A tryptophan on a loop marks one edge of a largely hydrophobic site on the target, an SRPBCC domain-containing protein from Chlorobaculum. The binder is a helical miniprotein of 83 residues. All structures and effects on binding described here are predictions, not measurements, and may be mistaken.

Target sequence: MNSIRTEVIVDAPPEQVWAVLTGLDRYCEWNPCIRSVDGEGGPDQTLLITIRFAWLPPIRFKAQLDRFRQNEILGWRAVFLAGLFIGHHWFELHPLDSGSSTRFVHCETFDGLLSTPIFVVLSGLFRQGYTAMNRALKTRVEQK

Starting binder sequence: SEELEQMAKVLLAAVRKAKKVEKALGGKDKELQKAMDDIEKRLEKELKDGDVTLAKVAKNTLAVPAAHVKVMAHVRKKAAEAN

In silico complex, binder last:
């Protein structure tokens, strides 16, 4: 219910999209919202993530890399406020045109007792930011 | 903690934004303006005093969205009248 789902078509195979998404140390070069990701790629890794949305102050937090399937899915889970607010964030890569292009799906769901009030205030900013990020990803991947 | 302070700062930014939007719409709902002023002052004091607890963050996490919803209802009403 409390969820955000945005998409973009990238005119490149999933493996090229994947290479950009898993270049965690280069997020600051292209990603307008996820400003940095510190950590190693791979399952069960702890990440330290900095986000910035519009007029909000930047937020730095720990997340667990809990979805990792090469060329298919990359995602992390962050627990806030002692479990009262939990974010499940992931990207899906779906091959199109016999693998020559990709439907990139950008998702987040929110759980916890405070998820609905927080979602009410922030969901518009998150949707706007994720749409801008998806566009930036498309540009970054298609530039080679 | 650092996490609680970050969330309180987010809530403070949110109520300040809501106040700006309501003022730009003419500021006719004085009860809402007072409620937002009270929330803002409370958050400022909690942050200044270093007195940001989980219970206080939870309270403000309920109060700020309630104000936000009313402001957004005013935004939609104004937009509908203009079109």
């Amino acid at each position: 219910m409390n969820s955000i789902r945005t998409e973009v078509i990238v005119d490149a195979p999933p493996e090229q999209v994947w290479a950009v998404l898993t270049g965690l140390d280069r997020y600051c070069e292209w990603n307008p919202c996820i400003r940095s990701v510190d950590g190693e790629g791979g399952p069960d890794q702890t990440l330290l993530i900095t986000i910035r949305f519009a007029w909000l102050p930047p937020i730095r937090f720990k997340a667990q890399l809990d979805r990792f399937r090469q060329n298919e899915i990359l995602g992390w889970r962050a627990v806030f406020l002692a479990g009262l607010f939990i974010g499940h964030h992931w990207f899906e890569l779906h091959p199109l045109d016999s693998g020559s292009s990709t439907r990139f799906v950008h998702c987040e769901t929110f759980d916890g007792l405070l998820s609905t009030p927080i979602f009410v205030v922030l969901s518009g900013l998150f949707r706007q930011g994720y749409t801008a990020m998806n566009r930036a990803l498309k540009t970054r991947v298609e530039q080679k | 903690s650092e996490e609680l302070e970050q969330m309180a700062k987010v809530l403070l930014a949110a109520v300040r934004k809501a106040k700006k939007v309501e003022k730009a719409l003419g500021g006719k709902d004085k009860e809402l303006q007072k409620a937002m002023d009270d929330i803002e002052k409370r958050l400022e004091k909690e942050l200044k005093d270093g007195d940001v607890t989980l219970a206080k963050v939870a309270k403000n996490t309920l109060a700020v969205p309630a104000a936000h919803v009313k402001v957004m209802a005013h935004v939609r009403k104004k937009a509908a009248e203009a079109n």

At the start, binder helix 1 runs from the target's Phe80 and Leu81, past Ile59 and Pro57, to that tryptophan, Trp55. Binder helix 3 covers target Leu81, Leu84 and Leu114 and the helical stretch from Pro117 to Val121. Each candidate carries one or more replacements in the binder and is compared with its parent, the best design up to that point.

A14V, in helix 1, is predicted to boost binding. Alanine reaches only target Trp55, whereas valine also meets Val121, so its extra methyl groups probably help fill the space between the target's loop and helix. Binder Leu54 loses contact with target Leu84, and binder His68 no longer rests against target Val120. The candidate becomes the parent.

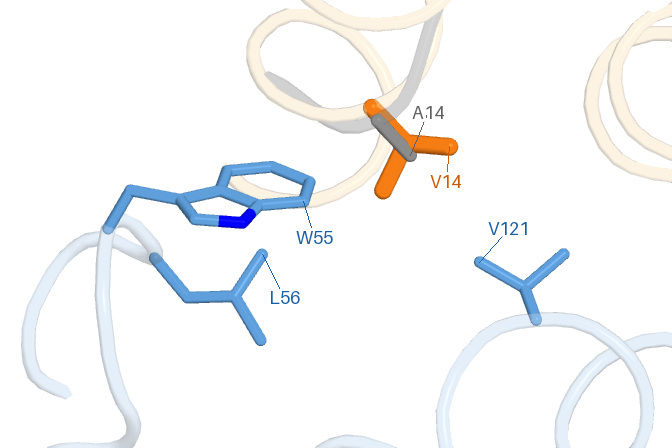
A14V beside target Trp55, Leu56 and Val121, with the old side chain in gray, the new one in orange and target residues in blue. Throughout, dashed lines are the polar contacts of just the one model drawn; only those that persist from model to model count as bonds in the text.

E3W, near the start of helix 1, gives a poorer predicted binder. Glutamate lies against target Phe80 and forms a hydrogen bond with the backbone of Leu81. Tryptophan keeps the Phe80 contact but loses the bond, and its larger surface apparently does not compensate. The binder retains Glu3.

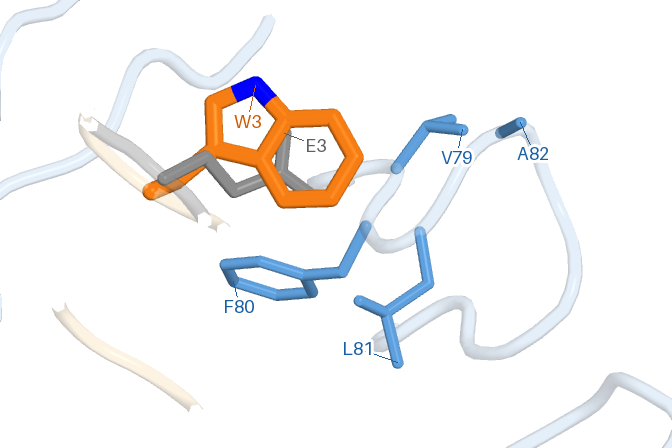
E3W with target Val79, Phe80, Leu81 and Ala82.

P65A, in helix 3, is computed to be favorable. Alanine keeps proline's contact with target Pro117 and gives up Val121. Elsewhere, binder Val10, Leu54 and Thr61 gain contacts with target Leu122, Leu84 and Pro117, respectively. Proline lacks the amide hydrogen that a regular helix uses, so its removal may let helix 3 settle more closely. P65A joins A14V in the parent.

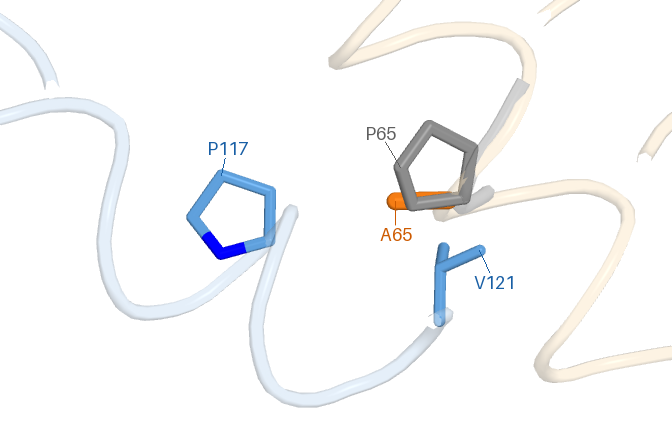
P65A with target Pro117 and Val121.

K17D leaves predicted binding about the same. Aspartate touches target Trp55 as lysine does, suggesting that the sign of the charge matters little at this helix 1 position. Binder Val10 picks up target Leu56, while binder Val14 parts from Trp55. The parent is unchanged.

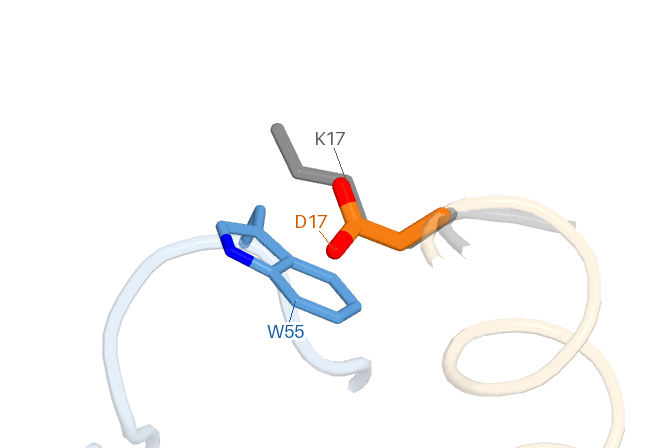
K17D next to target Trp55.

V14I/K17P performs on a par with the parent in silico. Isoleucine keeps target Val121 and trades Trp55 for Leu122, while proline stays against Trp55. Binder Ala13 exchanges its packing against that tryptophan for a hydrogen bond from its own backbone. Binder Val10 loses target Leu122, and binder His68 loses a hydrogen bond to the target's Val120 backbone. Gains and losses may offset each other, and neither replacement is kept.

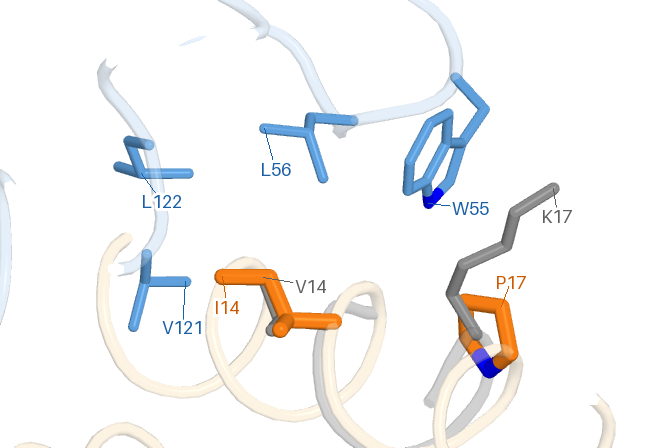
V14I/K17P with target Trp55, Leu56, Val121 and Leu122.

V57I, in helix 3, is predicted to be harmless but brings no gain. Both side chains lie against target Leu81, and the added carbon finds no new partner. The binder keeps Val57.

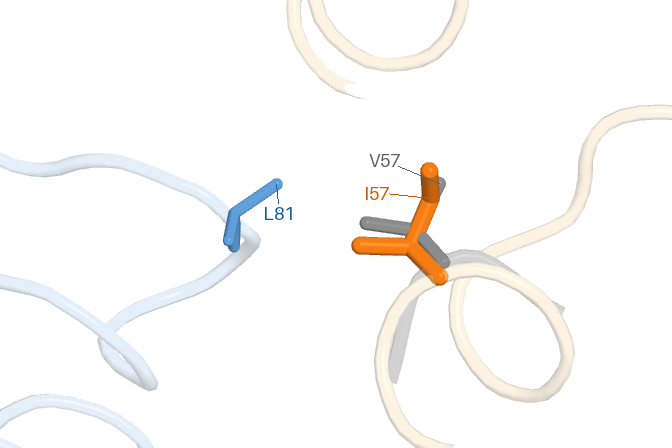
V57I beside target Leu81.

L43I/A82K is computed to be neutral. Binder position 43 is in helix 2 and position 82 is at the end of helix 3. Neither engages the target consistently before or after replacement, which probably accounts for the result. The pair is not carried forward.

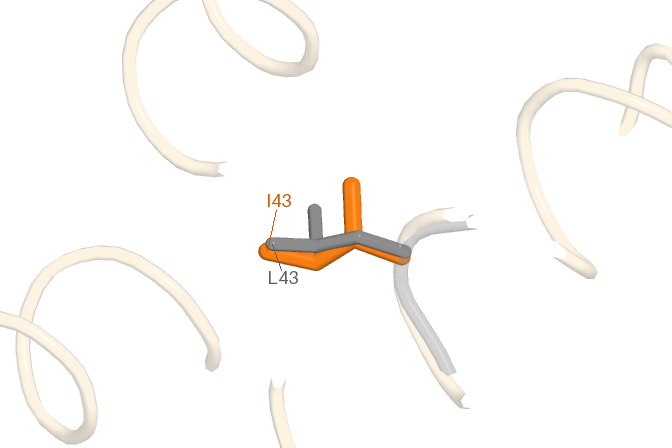
L43I, with no target residue near enough to be shown.

A58I, in helix 3, makes no appreciable difference to predicted binding. Alanine only grazes target Leu114, whereas isoleucine sits against both Leu114 and Leu84. However, binder Val10 loses target Leu122, which may cancel the benefit of the added hydrophobic contact. The parent stands.

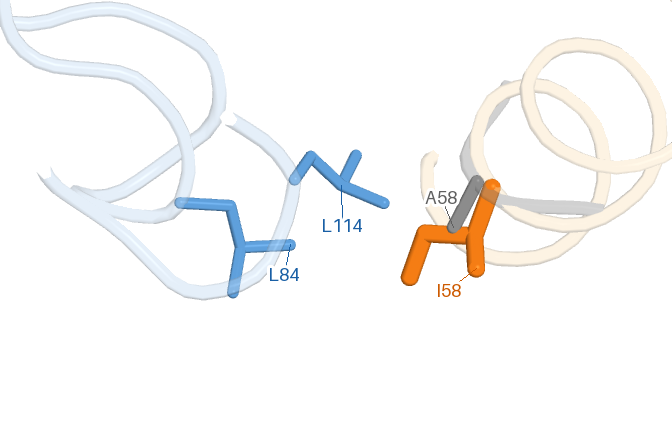
A58I with target Leu84 and Leu114.

Q6L, in helix 1, yields a comparable predicted binder. Glutamine contacts target Ile59 and hydrogen-bonds to the backbone of Arg60, and leucine preserves only the Ile59 contact. Binder Val10 gains target Leu56, and binder Val64 gains target Val121. Either the bond contributes little or the new nonpolar contacts make up for it. Gln6 stays in the parent.

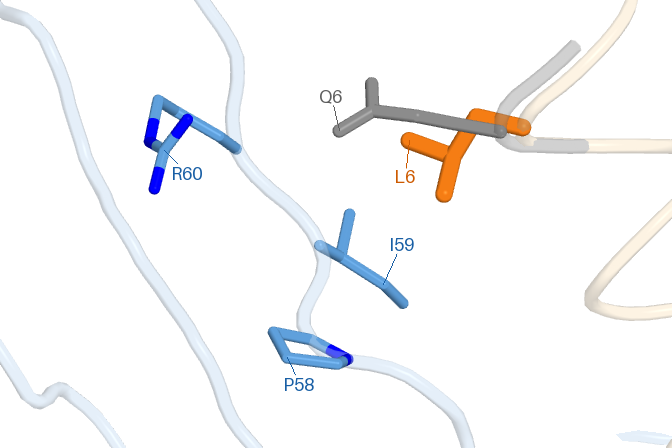
Q6L with target Pro58, Ile59 and Arg60.

V10I, in the middle of helix 1, is neutral in silico. Valine already nestles among target Pro57, Ile59 and Leu122. Isoleucine adds Leu56 to these, but binder Val14 loses target Trp55. The site seems to accommodate either branched side chain, and valine is retained.

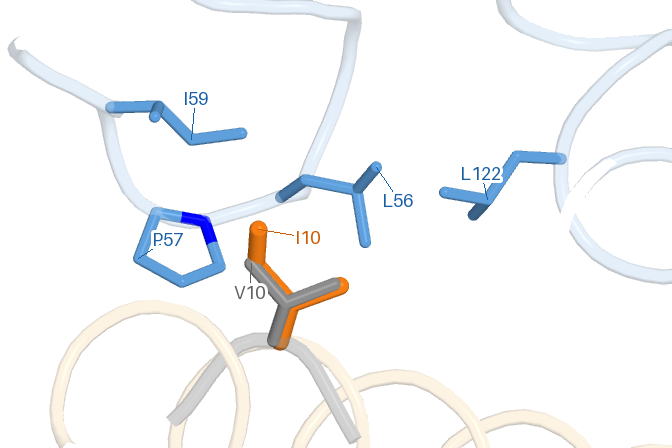
V10I among target Leu56, Pro57, Ile59 and Leu122.

E3F/M7I is predicted to diminish binding. Phenylalanine meets target Phe61, abandoning glutamate's contact with Phe80 and its bond to the Leu81 backbone. Methionine reaches target Leu81 and Ile118, whereas the shorter isoleucine only brushes Ile59 and Leu81. Binder Val10, Val14 and Thr61 also lose target Leu122, Trp55 and Pro117, respectively. The missing hydrogen bond recalls E3W, although the effects of the two replacements cannot be separated. Both are dropped.

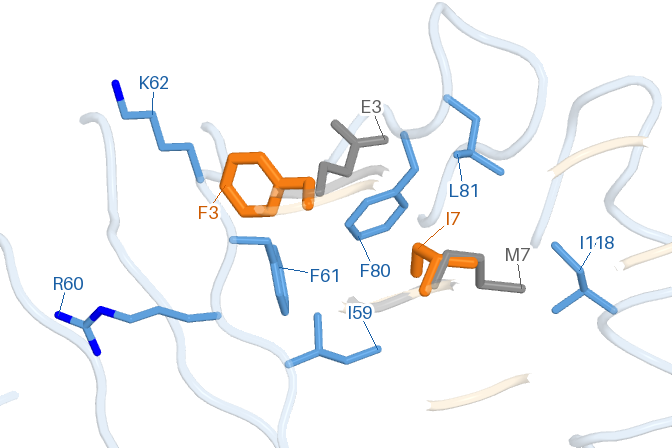
E3F/M7I with target residues including Ile59, Phe61, Phe80, Leu81 and Ile118.

K17P on its own is predicted to be harmless, with no advantage over the parent. Proline takes over lysine's contact with target Trp55. Binder Ala13 and Val14 stop packing against that ring, and the Ala13 backbone hydrogen-bonds to it instead. The same bond appears with V14I/K17P, which points to proline as its cause. The binder keeps Lys17.

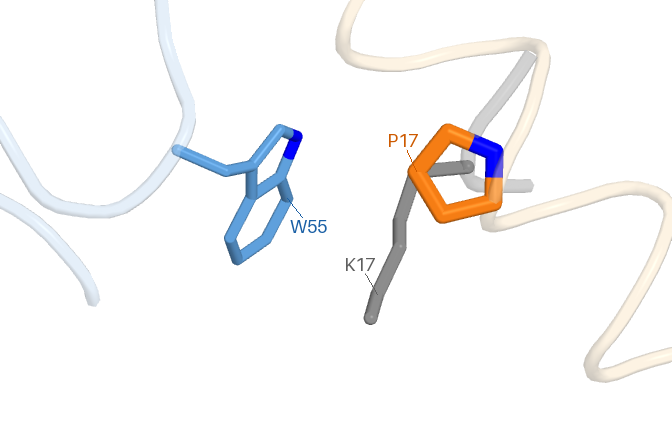
K17P next to target Trp55.

K9I, in helix 1, has little computed effect on binding. Isoleucine turns lysine's marginal contact with target Pro57 into a full one, but binder Val10 shifts from Pro57 to target Leu56, and binder Ala13 and Val14 lose target Trp55. Contact along the loop appears simply to be redistributed, and the replacement is set aside.

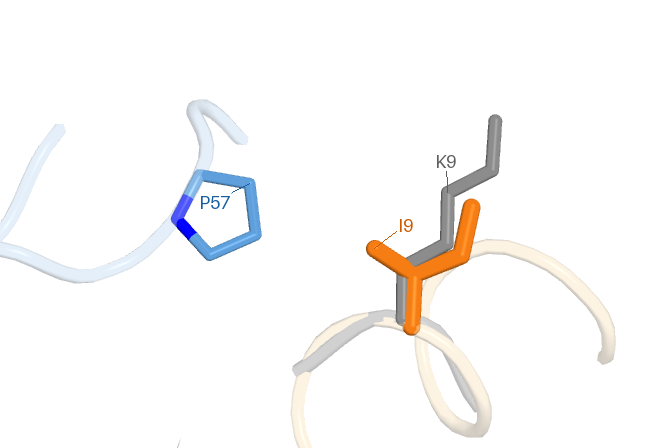
K9I beside target Pro57.

L4I roughly matches the parent in silico. Leucine and isoleucine alike only skim target Leu81 from this helix 1 position, so moving the side chain's branch point presumably matters little to the interface. The parent is unchanged.

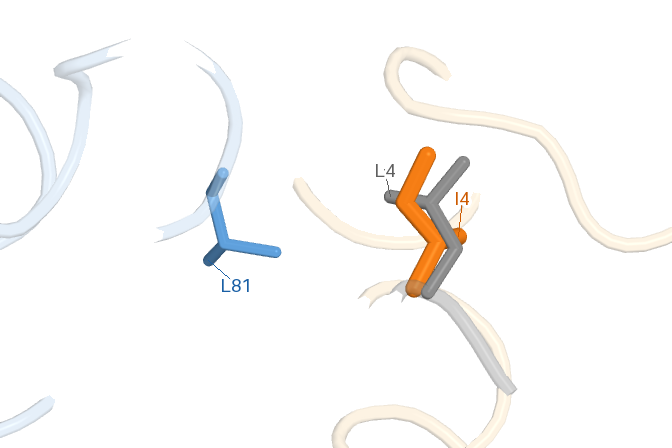
L4I near target Leu81.

T61V/A65F, in helix 3, gives a better predicted binder. Valine has a methyl in place of threonine's hydroxyl, and it adds target Leu114 to the existing contacts with Pro117 and Ile118. Phenylalanine extends across target Pro117, Val120 and Val121, where alanine meets only Pro117. Binder Val10 gains target Leu56, and binder Met7 loses target Ile118. Both replacements plausibly suit this nonpolar surface, and phenylalanine covers it without proline's backbone constraint, but neither is tested alone. The pair is carried into the new parent.

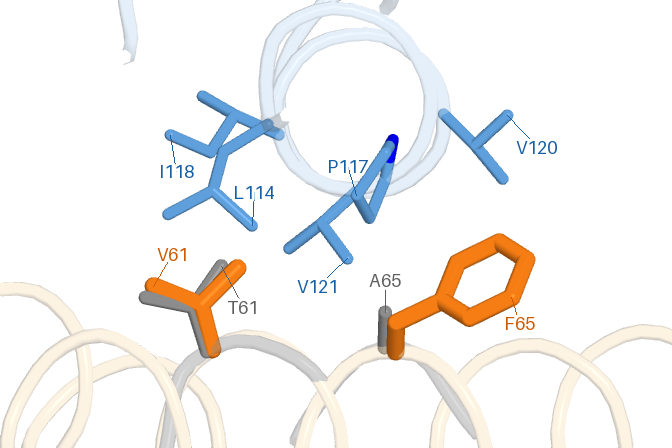
T61V/A65F with target Leu114, Pro117, Ile118, Val120 and Val121.

K9V leaves computed binding essentially level. Valine settles against target Pro57, which lysine hardly reaches, while binder Ala13 loses target Trp55. As with K9I, a gain at one point on the loop accompanies a loss at another. The parent retains Lys9.

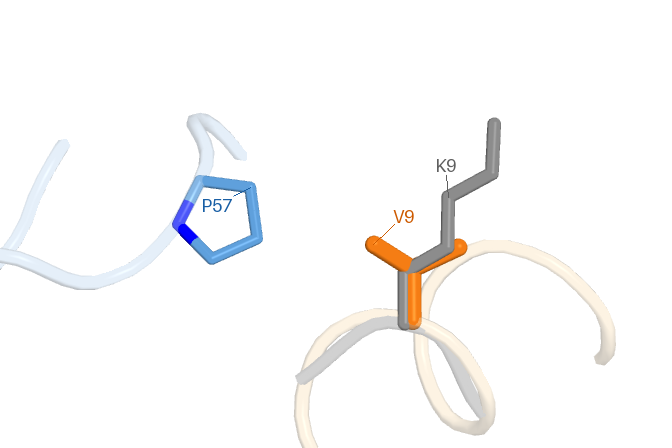
K9V beside target Pro57.

Q6Y underperforms in silico. Tyrosine keeps target Ile59, adds Pro57 and Pro58, and hydrogen-bonds to the backbone of Pro57 instead of Arg60. Binder Glu3 gains packing against target Leu81, but binder Val10 loses target Ile59 and binder Leu62 loses target Leu114. Because Q6L gives up the Arg60 bond without penalty in an earlier parent, the likelier explanation is that the bulky ring disturbs packing elsewhere. The replacement is discarded.

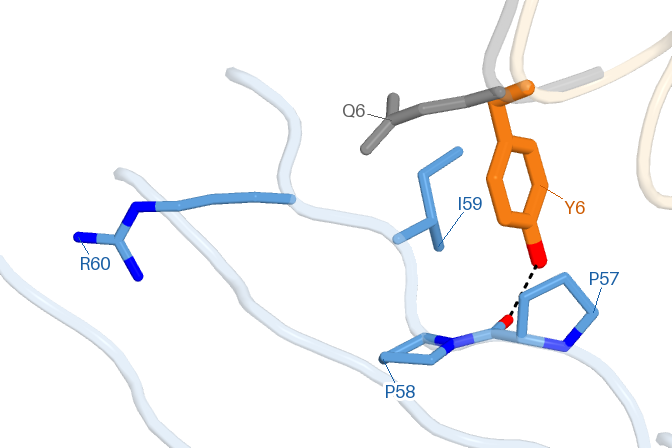
Q6Y with target Pro57, Pro58, Ile59 and Arg60.

M7R, in helix 1, is predicted to be severely harmful. Methionine rests against target Leu81 in the parent, but the candidate cannot be placed reliably on the target, so its contacts are unknown. The cost of burying a charge against a hydrophobic patch is a plausible cause. The binder keeps Met7.

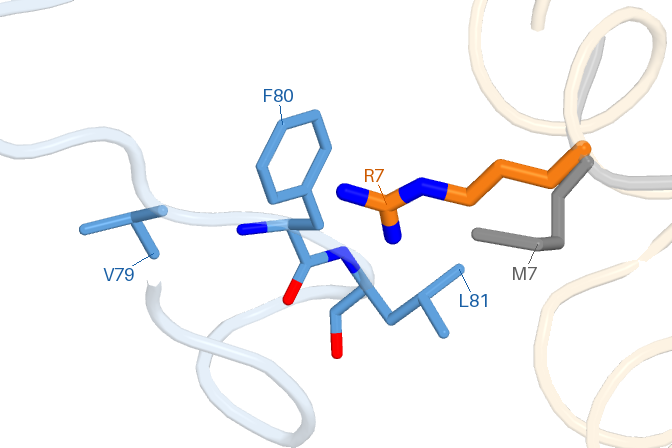
M7R laid onto the parent's pose, with target Val79, Phe80 and Leu81.

L54Y/H68M, in helix 3, is computed to be strongly unfavorable. Tyrosine keeps leucine's contact with target Leu81 but exchanges Leu84 for Ala82. Methionine keeps target Val121 while losing both histidine's packing against Val120 and its hydrogen bond to that residue's backbone. The changes fall at opposite ends of the helix's contact surface, and either or both could be responsible. Neither is adopted.

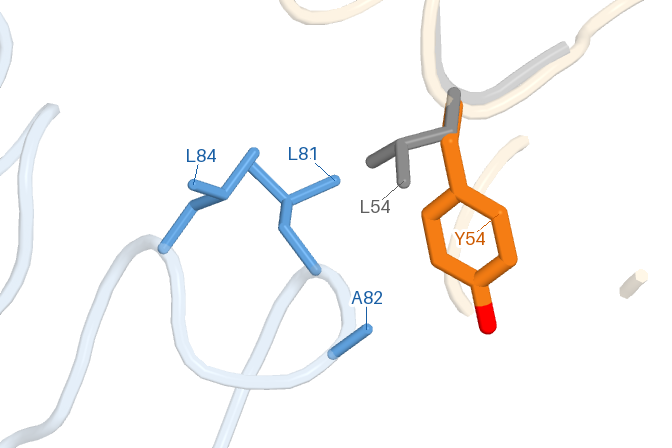
L54Y with target Leu81, Ala82 and Leu84.

The best design overall is A14V/T61V/P65F, with position 65 having passed through alanine. It is a far better predicted binder than the starting design, and its interface is modelled with confidence.

Final binder sequence: SEELEQMAKVLLAVVRKAKKVEKALGGKDKELQKAMDDIEKRLEKELKDGDVTLAKVAKNVLAVFAAHVKVMAHVRKKAAEAN

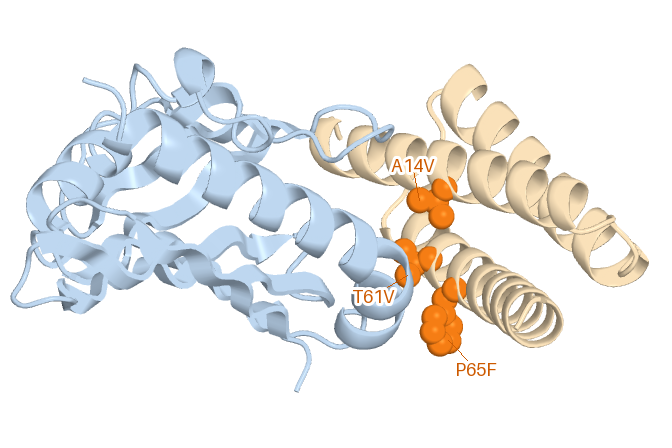
The final complex, with the target in pale blue, the binder in pale orange and the side chains that differ from the start as orange spheres.

For this target, the predictions favor a hydrophobic face spread over two binder helices and edged by hydrogen bonds to the target backbone. On helix 1, this means a branched nonpolar residue at position 10 against target Leu56, Pro57 and Ile59, another at position 14 reaching Val121, and methionine at position 7 against Leu81. Binder Ala13 and Lys17 cover target Trp55, with considerable latitude at position 17. On helix 3, Leu54 and Val57 also meet target Leu81, while valine at 61 and phenylalanine at 65, favored as a pair, cover the target surface from Leu114 to Val121. Among the binder's polar residues, Glu3 appears worth keeping for its bond to the target's Leu81 backbone, as does His68 at target Val120, on less direct evidence. Position 6 accepts glutamine or leucine.

The predictions argue against arginine at binder position 7, bulky aromatic residues at 3 and 6, proline at 65 and the L54Y/H68M combination. The added hydrophobic surface tried at positions 9, 10, 57 and 58 brings no expected gain in binding, so a new contact is best judged together with what shifts across the rest of the interface.